User: What surface does this antibody Fv cover on its target, a (2Fe-2S) ferredoxin domain-containing protein from Dielma fastidiosa?

Target: MVTIEICIGSSCFVKGSNEVVELLKNYIAEHHLEEKVQLKGAFCMGQCTKGLGIKVNGKILEGATLYNVVDLLEPELKELL

Starting design: VH: QVQLVQSGAEVKKPGSSVKVSCKASGGTISVHVVSWVRQAPGQGLEWMGWIIPALGMANYAQKFQGRVIITADESSNTAYMELNSLKSEDTAVYYCAKEGVVDKPTRGGNQLELTVIWGQGTMVTVSS VL: DIVLTQTPLSLPVSLGDQASISCRSSQSLNDYNGISILHWYLQKPGQSPKLLIYKASNRASGVPDRFSGSGSGTDFTLKISRVEAEDLGVYFCSQLSYRLTWTFGAGTKLELK

Predicted structure:
């Protein structure tokens, strides 16, 4: 089970965290990952000084945005694909 | 066009409960913050709580903790707010509001824009 | 707890006037990037609120450019350069805490003299 945490704090929210949640929900459904990947909301307290606060199994994805998040995640999901 | 349509006005007795629905059309509520806000006659706005349906997360203002339950049904694209143990001071218009960021084209390329859409409001009157 | 104090509570104007509304927060609203998550809403009589300005200074879609917002930290201002009849109503500032709780100011009623 891979856990993806998405920061939903107000600072990340205005950077588009809801769009990231939607993007990742669709990605999980398209690749049939519902039993292998879990999305959770979190309040990351600004640990990701640039971009959106996103963690994969506790690992911070540096510089995540709506436009690059899939690229940053795919190495972490490669063995599940 | 995203719209939020709320259930109709209700008249309730003290001690009873009310459940207000908020159905979205033209867009999903699944990944958005859906908040409930009330406004007593002649008064300001008072936040009650929120839900993010896709994440199964909800939070409540401390004043309403233990009396309010906010839920959602993603299949019907509808959020609900239930307020228990009603008192006369709970007489108010109850609003749902959906907040999210959308990626929108501009002259300089795409930009993230905050949207906040409000329902039309539901009058709840608590009287003996 | 954050308190938003709006001044004035009532602002009588003539059409075409400039209007200025203040919102002061009891605590800094800056996030760790220096961005203030402060919004402005207009509620016309008998209607639900509508978003005008988000993040202190960004106009929402469809909002005329006669509306502008400014400020950061604890002091915020909404300006209307030339008041039109459709601008009448109650203006609220609001803030969204890091944990997504809303706080609203008491409102400023913009009304004809």
């Amino acid at each position: 089970m891979v856990t993806i945490e998405i920061c939903i704090g107000s600072s990340c929210f205005v950077k588009g965290s809801n769009e990231v949640v939607e993007l990742l929900k669709n990605y999980i459904a398209e690749h049939h990952l519902e039993e292998k990947v879990q999305l959770k909301g979190a309040f990351c307290m600004g640990q990701c000084t640039k971009g959106l606060g996103i963690k994969v199994n506790g690992k911070i994805l540096e510089g995540a945005t709506l436009y690059n998040v899939v690229d940053l995640l795919e190495p972490e999901l490669k063995e599940l694909l | 066009q995203v719209q939020l349509v709320q259930s109709g006005a209700e008249v309730k007795k003290p001690g009873s409960s009310v459940k207000v629905s908020c159905k979205a059309s033209g867009g999903t509520i699944s990944v958005h913050v859906v908040s409930w806000v009330r406004q007593a006659p002649g008064q300001g706005l008072e936040w009650m709580g929120w839900i993010i349906p896709a994440l199964g997360m909800a939070n409540y203002a401390q004043k309403f903790q233990g009396r309010v339950i906010i839920t959602a049904d993603e299949s019907s694209n509808t959020a609900y707010m239930e307020l228990n143990s009603l008192k006369s001071e709970d007489t108010a218009v109850y609003y749902c509001a959906k907040e999210g960021v959308v990626d929108k084209p501009t002259r300089g390329g795409n930009q993230l824009e905050l949207t906040v859409i409000w329902g039309q409001g539901t009058m709840v009157t608590v009287s003996s | 707890d954050i308190v938003l104090t709006q001044t004035p509570l009532s602002l009588p104007v003539s059409l075409g006037d400039q209007a200025s509304i203040s919102c002061r927060s009891s605590q800094s609203l800056n996030d760790y990037n220096g961005i203030s998550i402060l919004h402005w809403y207009l509620q016309k009589p008998g209607q639900s609120p509508k978003l005008l300005i988000y993040k202190a200074s960004n106009r929402a879609s469809g909002v005329p450019d006669r509306f502008s917002g400014s400020g950061s930290g604890t002091d915020f201002t909404l300006k209307i350069s030339r008041v039109e009849a459709e601008d009448l109503g109650v203006y609220f500032c609001s803030q969204l805490s890091y944990r997504l709780t809303w706080t609203f100011g008491a409102g400023t009623k913009l009304e004809l003299k």

Model: The heavy chain lies over target I8 and the largely helical stretch from F13 to K25, reaching L66 and Y67. The light chain covers target S10, S11 and the loop from F43 to G46, and the chains meet around F13.

Every verdict on binding, like every structure here, is computed rather than measured. Numbering is sequential along each chain. Binder residues are marked heavy or light, and all others are the target's. Each step mutates the baseline, the best design so far.

User: Could you estimate whether heavy L55Y + heavy D103M strengthens, weakens or preserves binding?

Model: Weakens it greatly, by this estimate. Heavy L55 rests on target V21, while heavy D103 touches L66 and hydrogen-bonds to Y67. Tyrosine adds bulk and methionine removes the carboxylate, but the variant cannot be placed reliably, so the cause stays open.

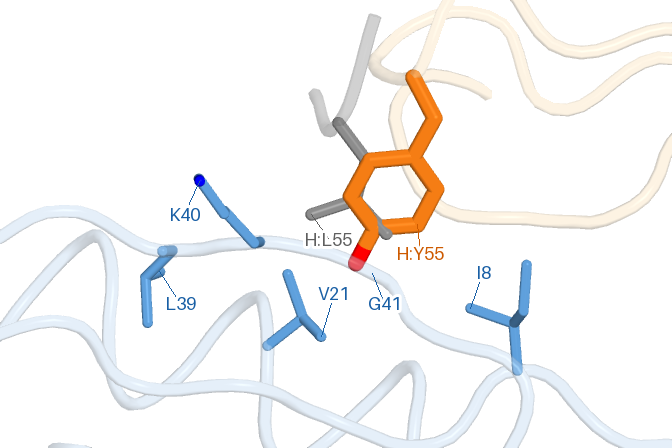
Heavy L55Y, with the old side chain gray, the new one orange, and target residues including I8, V21 and L39 blue. These views use one predicted model apiece and draw its polar contacts as dashes; only those that persist from model to model count as bonds in the text.

User: Does light Y32A + light R99P make this a better binder?

Model: No, a worse one, as predicted. Light Y32 lies against target M45 and G46, and light R99 against F43. Removing the ring or constraining the loop with proline could be costly, though no dependable model of the new complex shows which.

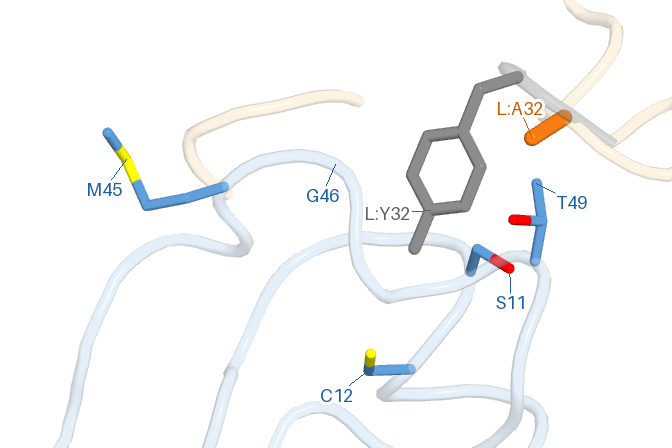
Light Y32A near target S11, M45 and G46.

User: Would heavy D103P + light R99E hurt how the binder sticks?

Model: No, it is predicted to help, and both mutations enter the baseline. Heavy P103 gives up the aspartate's contacts with target L66 and Y67, while light E99 touches F43 as arginine does. Light L96 gains F13, and heavy A54 loses K25. These contacts do not readily explain the gain, though loop stiffening or altered charge might.

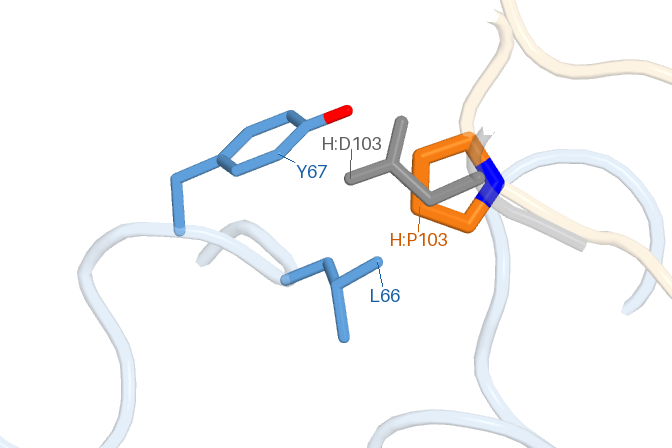
Heavy D103P near target L66 and Y67.

User: What does heavy V31N + light Y32N do to the strength of the complex?

Model: Weakens it, in the model. Heavy N31 keeps valine's contacts with target V21 and E22 and adds a hydrogen bond to the N18 backbone. However, light N32 loses the ring's hold on M45 and G46, and light Y98 also lets go of M45. Losses along that loop may outweigh the new bond.

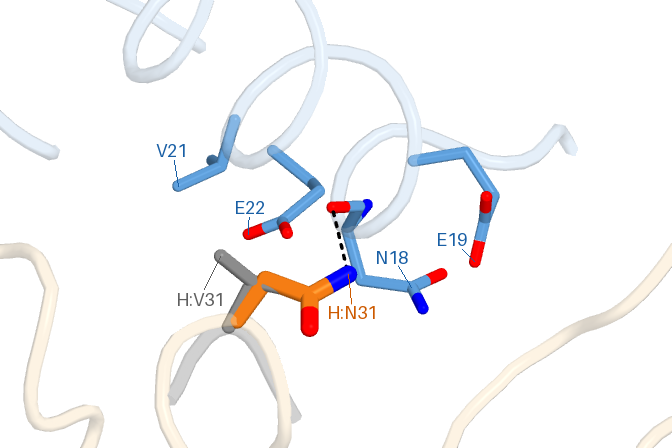
Heavy V31N beside target N18, V21 and E22.

User: Label light Y98F + light L100I as a gain, a loss or neutral for binding.

Model: A large predicted loss. Light Y98 nestles against target G9, F43 and M45, pairs backbones with S10, and hydrogen-bonds to the backbone of C44 and M45. Phenylalanine, lacking the hydroxyl, only grazes F43. Light I100, branched closer to its backbone, loses leucine's contacts with I8, S10 and F13. Either seemingly mild mutation could be responsible.

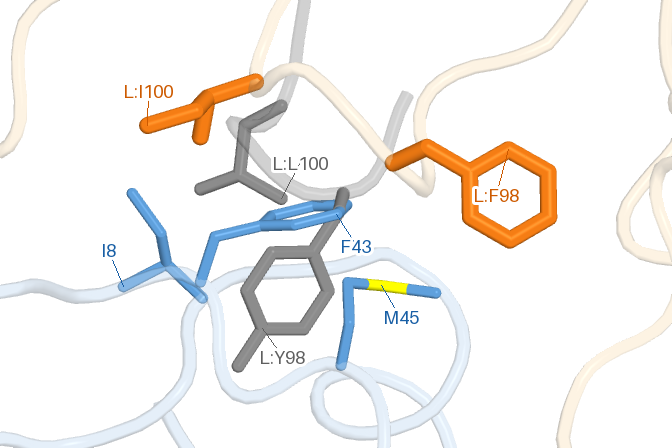
Light Y98F + light L100I near target I8, F43 and M45, with the old binder laid onto the new pose.

User: What is your best estimate for light Y32S + light Y98M: stronger, weaker or unchanged?

Model: Much weaker, by this estimate. Light S32 trades packing on target M45 and G46 for glancing contact with S11, C48 and T49. Light M98 retains only the backbone bond to S10. Removing both tyrosines probably leaves the M45 loop poorly held.

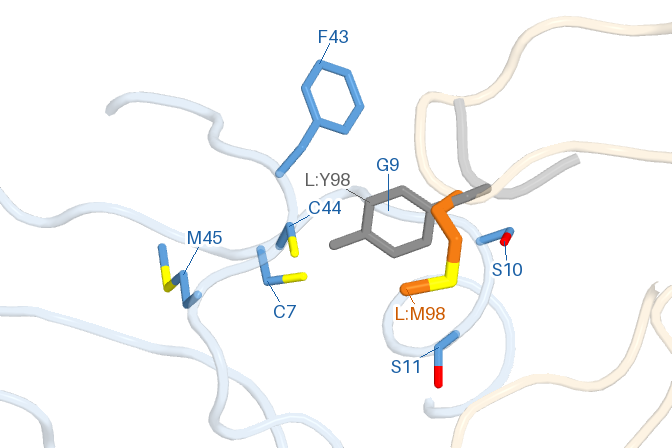
Light Y98M among target S10, F43, C44 and M45.

User: Is the binder better with light N33D + light E99Y?

Model: Yes, the prediction says so, and both mutations join the baseline. Light N33 only brushes target S11, K15 and T49, whereas the negatively charged aspartate forms a salt bridge with K15. Light Y99 keeps glutamate's contact with F43 and adds M45, both suitable partners for an aromatic ring. Either change, or both, may supply the gain.

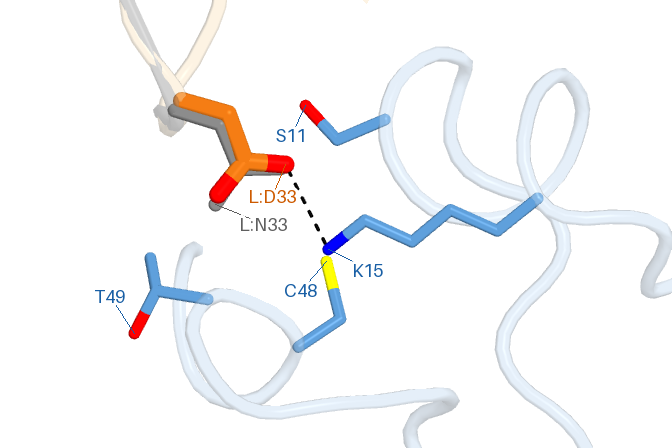
Light N33D near target S11, K15 and T49.

User: Would heavy L55F + light Y99F hurt binding?

Model: Yes, it is predicted to hurt. Heavy F55 extends leucine's contact with target V21 to I8, L39, K40 and G41, and light F99 still covers F43 and M45. Yet heavy V101 loses V14, heavy P103 loses E19, and light L100 loses F13. Extra packing in one place may disturb the fit elsewhere.

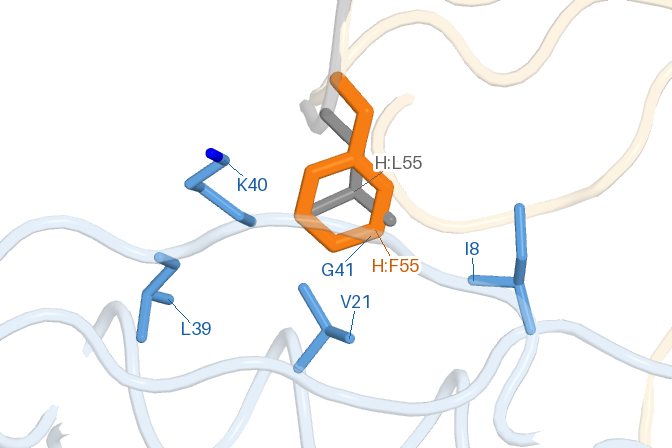
Heavy L55F beside target I8, V21 and L39.

User: How does heavy E99M + light Y98M affect the strength of the complex?

Model: It weakens the modelled complex. Heavy M99 lies against target F13, as glutamate does. Light M98 keeps the S10 backbone bond and touches M45, but loses G9, F43 and the hydrogen bonds to C44 and M45. Methionine seems to replace only part of what tyrosine offers.

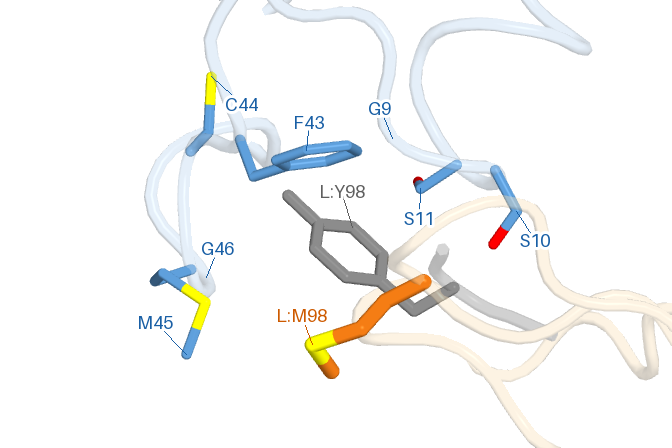
Light Y98M near target G9, S10, C44 and M45.

User: Is heavy E99M + light L96F a gain, a loss or neutral?

Model: A large loss, as computed. Heavy M99 again keeps target F13, but light F96 only skims S10, where leucine packs against both S10 and F13. Heavy V101 also loses F13, and light D31 its hydrogen bond to S11. The ring may be too bulky for this central spot.

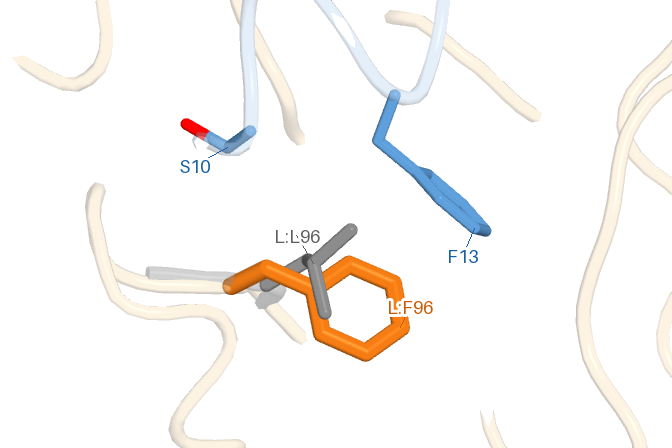
Light L96F beside target S10 and F13.

User: Do you estimate that light I37F + light Y98M strengthens, weakens or preserves binding?

Model: Weakens it sharply, by this estimate. Light F37 keeps isoleucine's partners, target S10 and V14, but light M98 loses tyrosine's hydrogen bonds and hardly reaches G9, F43 and C44. Heavy S30 loses K25 and heavy V33 loses F13, suggesting a disturbance across both chains.

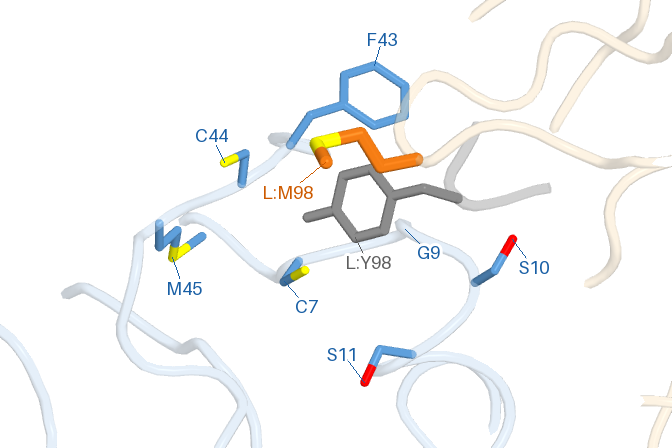
Light Y98M with target G9, F43, C44 and M45.

User: Does heavy I52V + light S97E give a better binder?

Model: No, a far worse one is predicted. The shorter heavy V52 loses steady contact with target I8. Light E97 bonds to the S11 backbone, replacing the bond from serine's backbone to S10. Light Y32 and light Y98 each lose an interaction with M45, so the longer, charged glutamate may unsettle its neighbours.

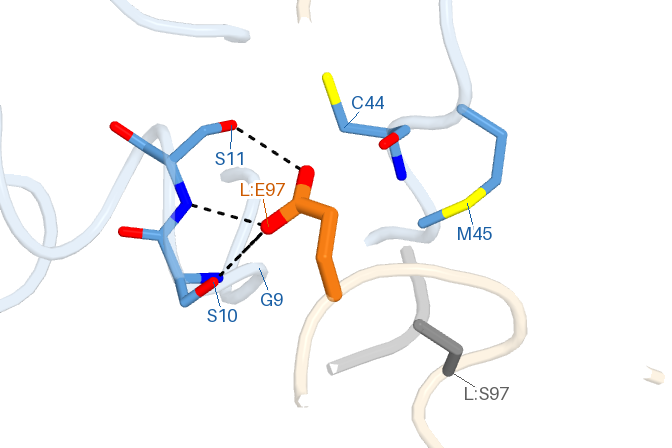
Light S97E near target S10, S11 and M45, with the old binder laid onto the new pose.

User: Would heavy V31R + heavy E99D hurt the binder's grip?

Model: Yes, it is expected to hurt badly. Heavy V31 sits against target N18, V21 and E22, and heavy E99 against F13. Arginine might crowd the helix and aspartate might fall short, but without a trustworthy pose these remain guesses.

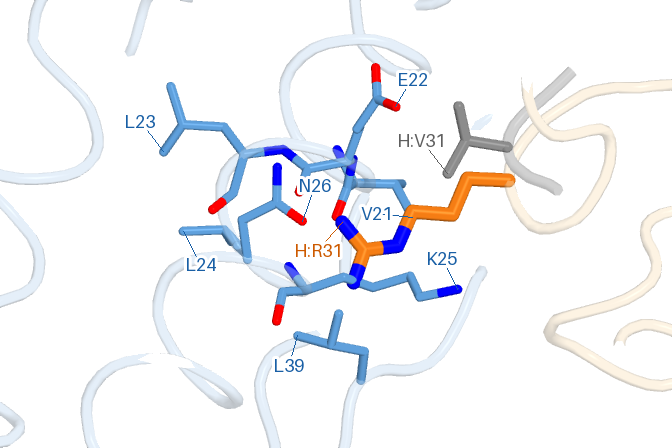
Heavy V31R near target V21, E22 and K25, with the variant laid onto the earlier design's pose.

User: What does heavy E99L + light Y98L do to the complex?

Model: Weakens it greatly, in the prediction. Heavy L99 keeps target F13, but light L98 loses tyrosine's hydrogen bonds and only grazes G9, S10, F43 and C44. Heavy V101 also loses F13, G16 and its bond to N18. Hydrophobic bulk alone appears insufficient at light position 98.

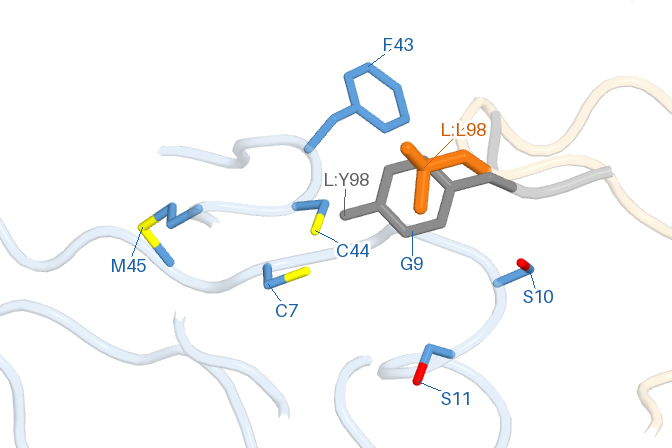
Light Y98L among target G9, S10, F43 and C44.

User: Label heavy N110V + light L100K: gain, loss or neutral?

Model: A large computed loss. Heavy N110 touches target Y67, and light L100 packs against S10 and F13. Burying a charged lysine beside F13 is plausibly costly, but the variant's placement is too uncertain to show its contacts.

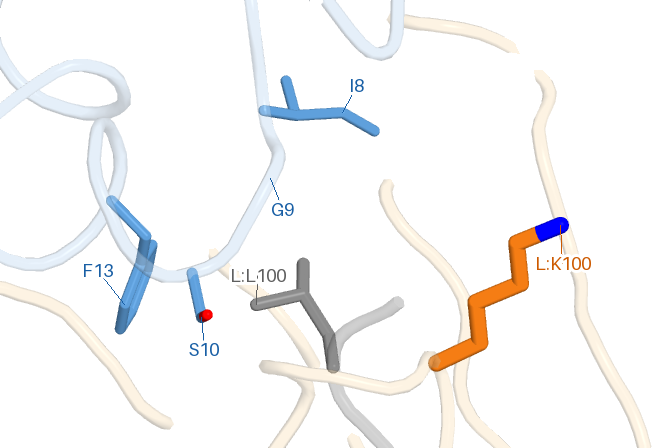
Light L100K near target I8, S10 and F13, with the variant laid onto the earlier design's pose.

User: By your estimate, does heavy H32T + heavy V101R strengthen, weaken or preserve binding?

Model: Weakens it greatly, by this estimate. Heavy T32 loses histidine's hydrogen bond to target N18. Heavy R101 bonds to N18 and the F13 backbone and forms a salt bridge with E19, but gives up valine's packing on F13, V14 and G16. The new polar contacts apparently do not make up for the losses.

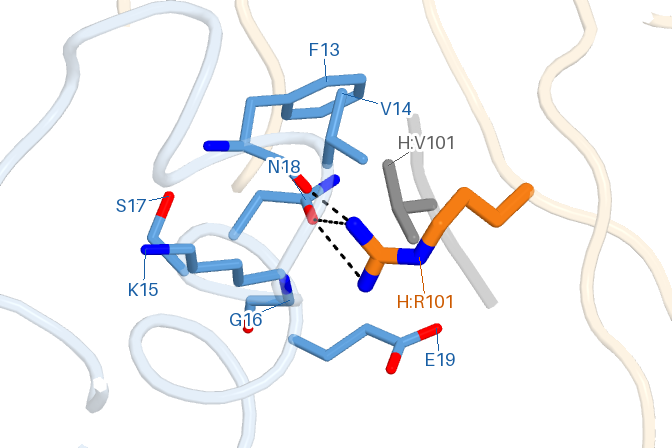
Heavy V101R beside target F13, N18 and E19.

User: Which design comes out best, and what does this target want from a binder?

Model: The best carries heavy D103P + light N33D + light R99Y and is predicted to bind far better than the start.

Its sequence: VH: QVQLVQSGAEVKKPGSSVKVSCKASGGTISVHVVSWVRQAPGQGLEWMGWIIPALGMANYAQKFQGRVIITADESSNTAYMELNSLKSEDTAVYYCAKEGVVPKPTRGGNQLELTVIWGQGTMVTVSS VL: DIVLTQTPLSLPVSLGDQASISCRSSQSLNDYDGISILHWYLQKPGQSPKLLIYKASNRASGVPDRFSGSGSGTDFTLKISRVEAEDLGVYFCSQLSYYLTWTFGAGTKLELK

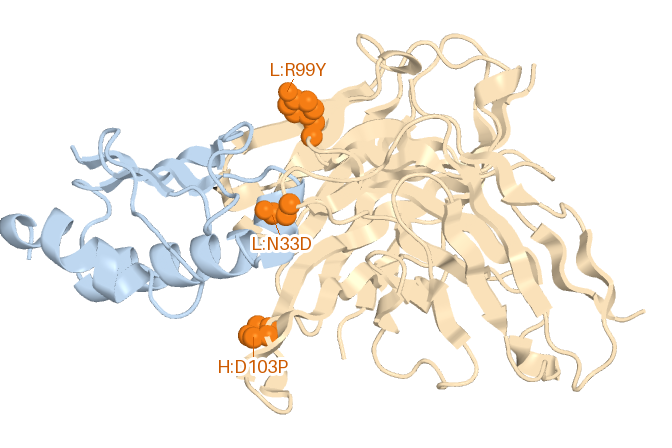
The whole final complex, with the target pale blue, the binder pale orange and side chains that differ from the start as orange spheres.

Since the mutations come in pairs, preferences at single positions are inferences. Along the target's F43 to G46 loop, the predictions favor tyrosines at light positions 32, 98 and 99. Light Y98 combines ring packing with hydrogen bonds to the target backbone, and every step replacing it fares worse.

Around target F13, they favor modest aliphatic side chains: light L96, light L100 and heavy V101. Heavy I52 similarly suits I8, and heavy V31 and heavy L55 suit V21. Toward the edges, they favor an acid at light position 33 facing target K15, and proline at heavy position 103.

The predictions argue against stripping those tyrosines, or putting large rings or charges in place of the aliphatic side chains. A new contact is worth little if the surrounding fit loosens.